Engineer: The target is FabZ, a beta-hydroxyacyl-(acyl-carrier-protein) dehydratase from Alphaproteobacteria: MRLEYFEMIDSVRLLDRAAGRIEALARVPMASPVFEGHFPGHPLVPGVLLTETMAQASGYLVLAHLDFARMPFLTGVDKARFRSFVGPGANLLVTAHLEHDGSGYAVTKAAISHDGKALCDAELRFRTMPFPDGLDAPMRERARTIGLFPDSAPAEREP

The starting minibinder is: NEIYSYEVGNIKDVEFELKEDMDIVAHMFEKEDGTVTVRYKYVPKDLTEEELEEEYEELVEEQ

The predicted pose of the binder on its target:
């Protein structure tokens, strides 16, 4: 998780395409330029970055559901609840469930937890559009790097 | 409780401050002109599901 570069997702733990569900992992860094401003002496992940984290996990779920035919762009957040803040070193579980896909829109329900405690949840709305020029290859490479597809992820490399 | 409402140019620019003894319920949506309307309020942590749903409905009412 690199907050200043908006890289929220470290890895995908589970993608269930039939159930329309994703589980992703993210570790909050011990240090970040974001914490220098939010807040001095009290480093906390801003709520906007928790929302972005849910949006990225949901976006990968939607991409996988569409087989990368279209790119999802976040257009709304509904029924959002923010319960507690999170600071440096936290291990986050990010989950999303596909609620709707059709007519150029997708809707997910997403949540973040830490140590089994719910931090936030929301319903996210996306507009799905053709990929902007040159975006599909980088997005596919990032999906591979985080292990979005189970068959592409190296499960065993031990001697 | 008091509803806070404002507009921003991008959904990534939404800001609100968490309180230790309260939760935040929020609604954020993009209008046709591309601006994002944000509405939120602080709620008690011990709401029932019905009470929480009422808080969500109140948040978007009159829109």

Analyst: Every structure and binding outcome here is computed rather than measured.

Engineer: Following Ile11Val + Asp23Tyr + Met28Leu, how does the binder compare with the starting design?

Analyst: It is predicted to bind far worse. Tyr23 cannot keep Asp23's salt bridge to target Arg81, and the other mutations alter side chains resting against target Leu74 and Val77. No reliable pose emerges, so the cause is uncertain. The starting design remains the parent sequence.

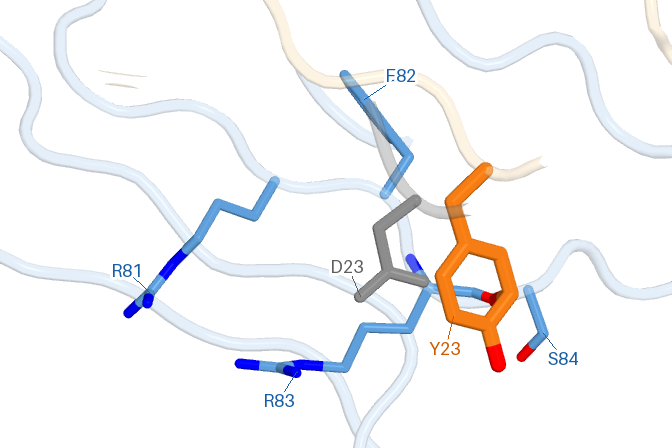
Asp23Tyr near target Arg81 and Arg83, with the old side chain gray, the new one orange and target residues blue. Dashes in these pictures mark polar contacts in a single prediction; a bond that most other predictions lack is treated as absent in the text.

Engineer: What does Ile11Leu + Val14Ile + Lys45Ala + Tyr56Trp do to affinity?

Analyst: It reduces predicted affinity. Binder Lys45 and Tyr56 hydrogen-bond to the target backbone at Arg83 and Lys79, and the replacements lack their amine and hydroxyl. That may matter, but the variant cannot be placed confidently.

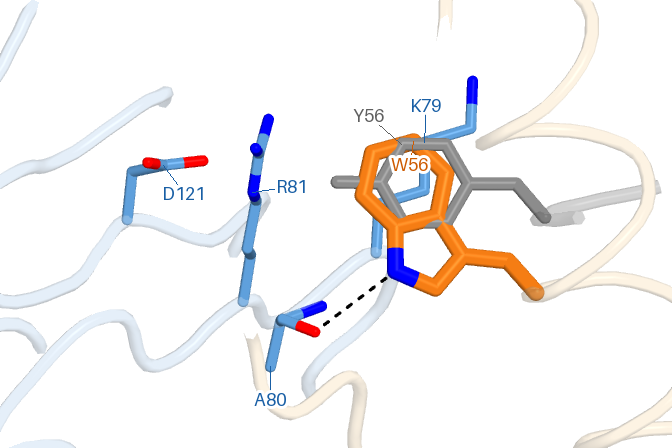
Tyr56Trp near target Lys79, Ala80 and Arg81.

Engineer: Is Asp23Glu + Val36Trp likely to harm binding?

Analyst: No, a large benefit is predicted, and this becomes the parent sequence. Glu23 keeps the salt bridge to target Arg81. On the binder's third strand, Val36 makes no steady contact, whereas Trp36 reaches target Leu74, Thr75 and Gly76. That added surface plausibly outweighs a lost hydrogen bond between binder Lys45 and target Arg81, though neither mutation is tested alone.

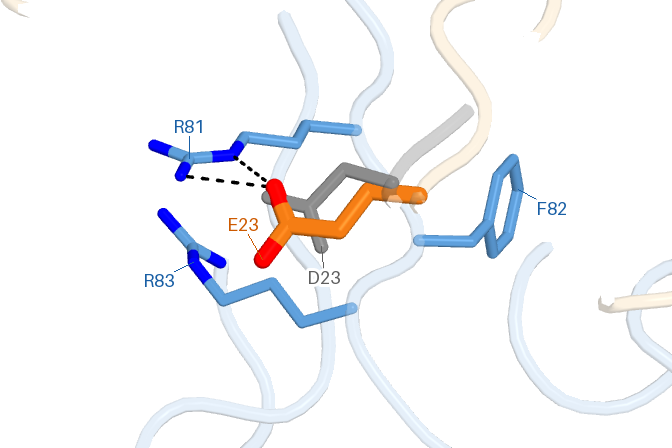
Asp23Glu near target Arg81, Phe82 and Arg83.

Engineer: Does Glu23Asn + Glu30Phe + Trp36Ala + Tyr56Phe damage the interface?

Analyst: Yes, predicted binding suffers badly. Neutral Asn23 loses the salt bridge, and little Ala36 loses the tryptophan's packing. Phe30 adds contact with target Leu74 and Val77, and binder Glu32 pairs with target Arg127, apparently without compensating.

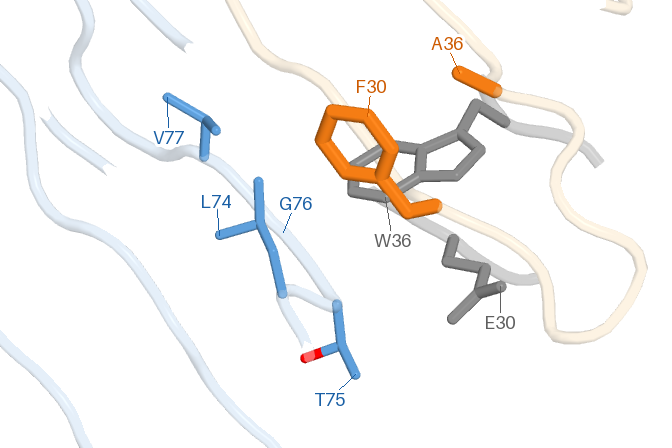
Glu30Phe + Trp36Ala near target Leu74 through Val77.

Engineer: Would Leu18Ala + Glu30Asp + Leu52Arg help or hurt?

Analyst: It is expected to hurt greatly. Ala18 shortens a loop side chain lying against target Ser84 and Phe85, Asp30 shortens one against target Thr75, and Arg52 puts positive charge where leucine meets target Arg81. Without a dependable pose, these are only possible causes.

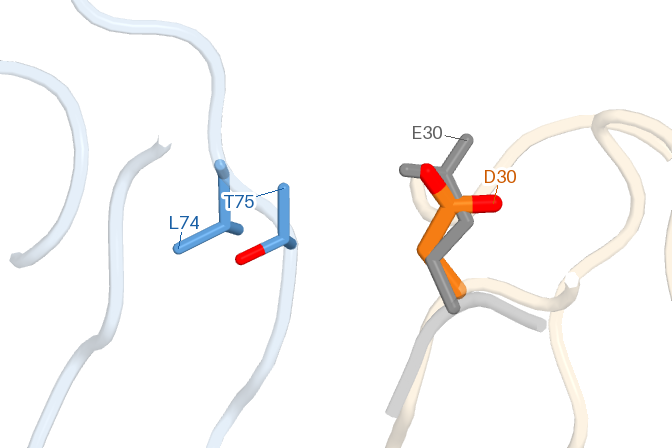
Glu30Asp near target Leu74 and Thr75.

Engineer: How does His27Met + Trp36Ser compare with the parent sequence?

Analyst: Modelled binding is far worse. Met27 loses histidine's hydrogen bond to target Asp78, and Ser36 no longer covers target Leu74 through Gly76. Either loss could contribute.

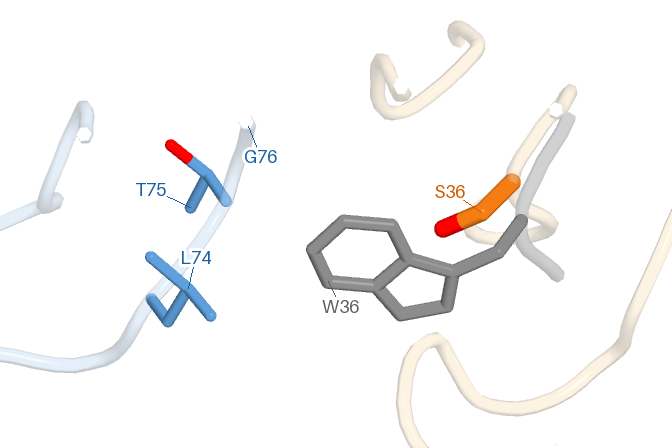
Trp36Ser near target Leu74, Thr75 and Gly76.

Engineer: What happens to affinity with Ala26Met + Trp36Ser + Glu53Gln + Tyr56Met?

Analyst: Predicted affinity falls sharply. The tryptophan's packing disappears again, and Gln53, on the binder's helix, gives up a salt bridge to target Lys79. Met26 gains packing against target Val77, Ala80 and Phe82, but this and other new contacts seem insufficient.

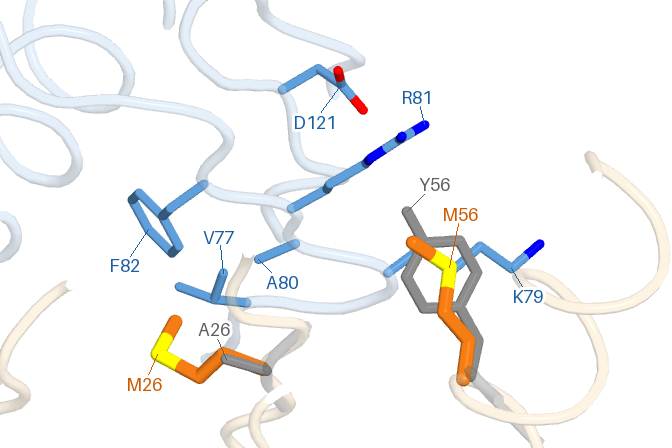
Ala26Met + Tyr56Met near target Val77, Lys79, Ala80 and Phe82.

Engineer: Is Glu23Lys + Phe29Trp + Leu52Gln likely to be harmful?

Analyst: Yes, very harmful in the predictions. Lys23 reverses the charge facing target Arg81 and loses that salt bridge, a plausible cause even though binder Glu49 forms another. Trp29 only grazes the target, and Gln52 still rests against the same arginine.

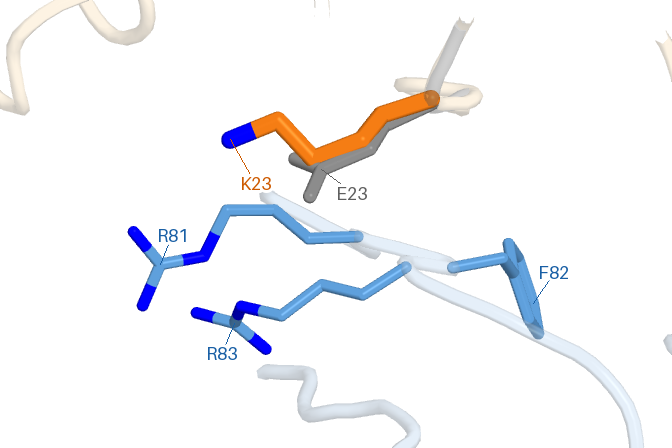
Glu23Lys near target Arg81, Phe82 and Arg83.

Engineer: Does Glu23Tyr + Ala26Phe + His27Phe + Trp36Ile damage the interface?

Analyst: Yes, binding is expected to suffer severely. This step removes the acid paired with target Arg81, the hydrogen-bond partner of target Asp78 and the tryptophan, while enlarging binder position 26. The new contacts are too uncertain to interpret.

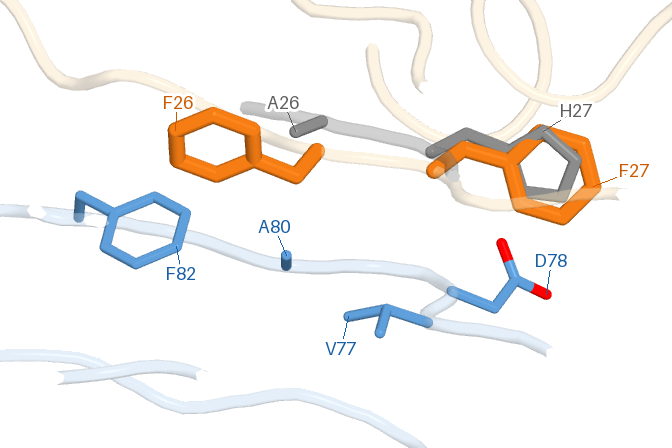
Ala26Phe + His27Phe, overlaid on the parent sequence's pose, near target Val77, Asp78, Ala80 and Phe82.

Engineer: Would Glu15Gln + Leu18Phe + Glu30Leu help or hurt?

Analyst: It is predicted to help, and all three mutations enter the parent sequence. In the binder's loop, Gln15 gains contact with target His38, and neighboring Phe16 with target Gly47. Phe18 keeps leucine's partners, while Leu30 retains the packing and backbone hydrogen bond at target Thr75. A snugger loop may explain the gain.

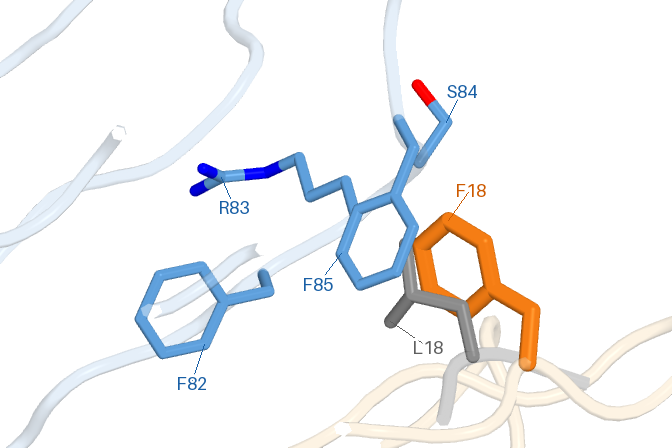
Leu18Phe near target Ser84 and Phe85.

Engineer: Following Glu23Tyr + His27Ala + Glu53Lys, how does the binder compare?

Analyst: Its computed binding is far worse. The polar partners of target Arg81, Asp78 and Lys79 all go, and Lys53 might repel that lysine. This is inference, since no trustworthy pose emerges.

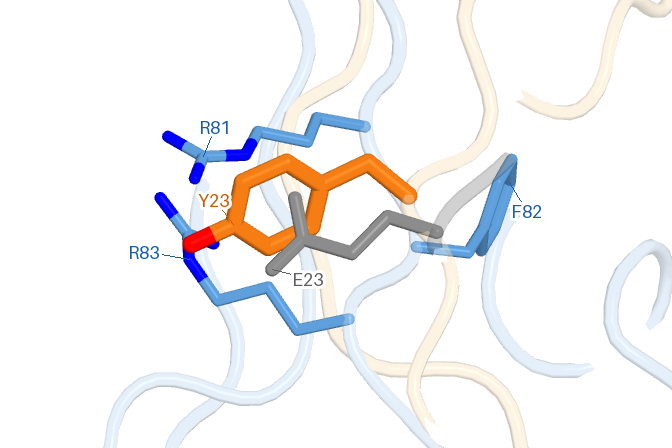
Glu23Tyr, overlaid on the parent sequence's pose, near target Arg81, Phe82 and Arg83.

Engineer: What does Lys12Ser + Lys41Met do to affinity?

Analyst: It greatly reduces predicted affinity. Ser12 loses the long lysine's packing against target Phe6 and Leu49. Binder position 41 has no steady target contact before or after, so the contacts cannot reveal its share.

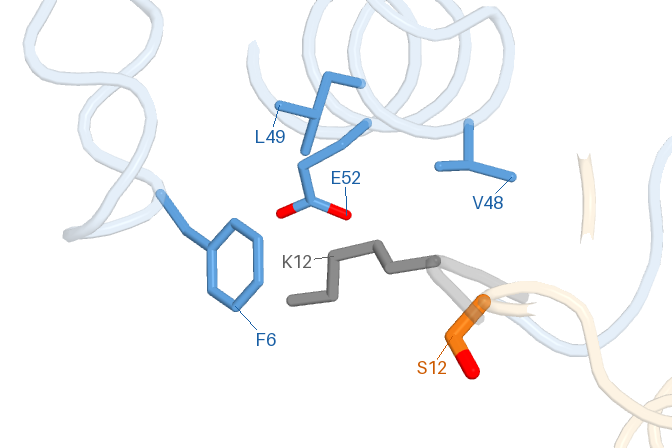
Lys12Ser near target Phe6, Val48 and Leu49.

Engineer: Is Tyr6Lys + Lys12Ser + Glu17Gln + Phe29Glu likely to be harmful?

Analyst: No, predicted binding improves, and this becomes the parent sequence. Where Phe29 only brushes the target, Glu29 forms a salt bridge with target Arg125, despite the nearby negative charge of target Asp78. Binder Ile11 and Met28 gain packing against target Thr51 and Phe82, respectively, while Lys6 and Gln17 make no steady contact. Ser12 again gives up lysine's packing, so that loss is tolerable here, perhaps offset by the new contacts.

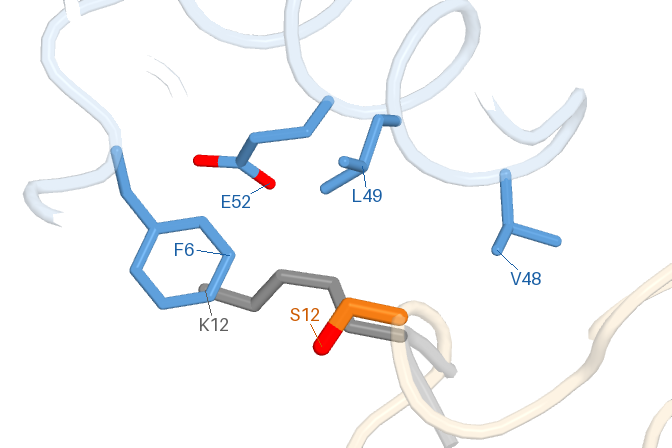
Lys12Ser near target Phe6, Val48 and Leu49.

Engineer: Does Gln15Arg + Phe18Met damage the interface?

Analyst: No, predicted binding roughly holds, and the parent sequence stays. Arg15 keeps contact with target His38 and adds Pro46, while Met18 still meets target Phe85. Elsewhere, binder Val14 gains packing as Ile11 and Phe16 lose some, suggesting an even trade.

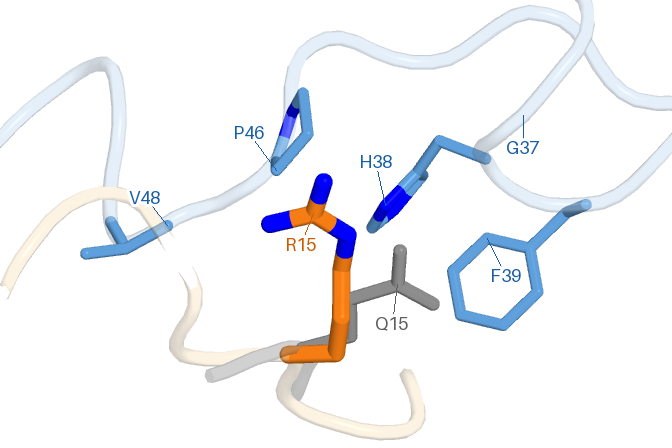
Gln15Arg near target His38 and Pro46.

Engineer: Would Val14Phe + Glu23Tyr + Met28Gln help or hurt?

Analyst: It is expected to hurt badly. Tyr23 removes the acid again, and polar Gln28 replaces a methionine nestled among target Thr51, Val77 and Phe82, a largely hydrophobic patch. Both are plausible costs, but the variant's placement is unreliable.

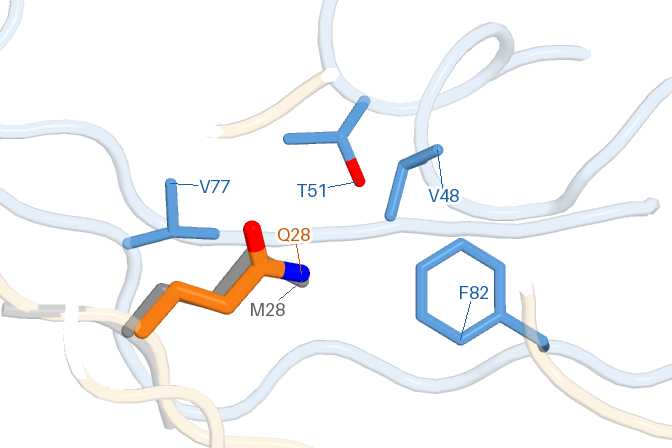
Met28Gln near target Thr51, Val77 and Phe82.

Engineer: How does Ile11Leu + Phe16Leu compare with the parent sequence?

Analyst: It is predicted to bind comparably and is not carried forward. Leu11 trades target Thr51 for Val48, while the smaller Leu16 keeps target Phe82 but loses Gly47 and Val48. The loop seems to tolerate some reshuffling of hydrophobic contacts.

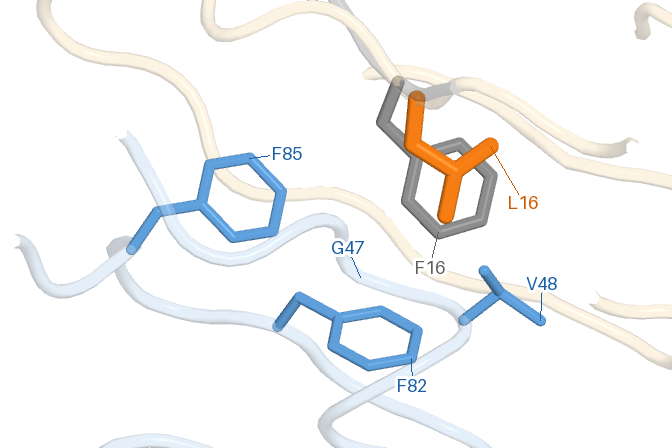
Phe16Leu near target Gly47, Val48 and Phe82.

Engineer: Which design comes out best overall?

Analyst: The one from step 13, predicted to bind far better than the start: NEIYSKEVGNISDVQFQFKEDMEIVAHMELKEDGTWTVRYKYVPKDLTEEELEEEYEELVEEQ

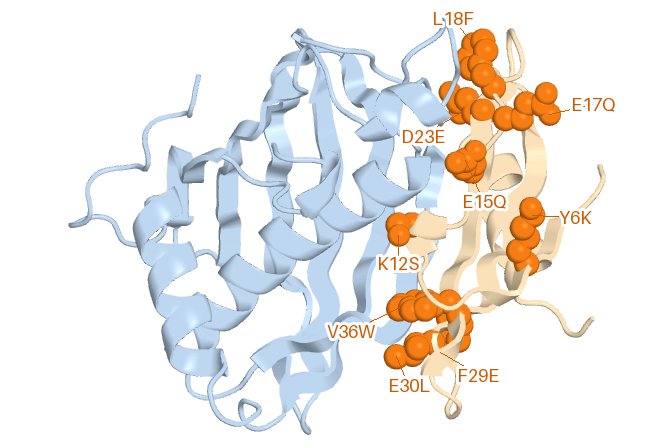
The final complex, with the target pale blue, the binder pale orange and side chains that differ from the start as orange spheres.

Engineer: What does this target want from a binder?

Analyst: The predictions favor a binder strand whose positions 24, 26, 28 and 30 form backbone hydrogen bonds with target Phe82, Ala80, Val77 and Thr75. Around it, they favor acids at 23, 29 and 53 facing target Arg81, Arg125 and Lys79, and histidine at 27 for target Asp78.

For packing, they favor tryptophan at 36 over target Leu74 through Gly76, methionine at 28, and hydrophobic loop residues at 11, 16 and 18, where the exact side chain seems more flexible. They disfavor losing the acid at 23, shrinking 36, or stripping the polar partners at 27 and 53. Every step combines mutations, so each preference remains an inference.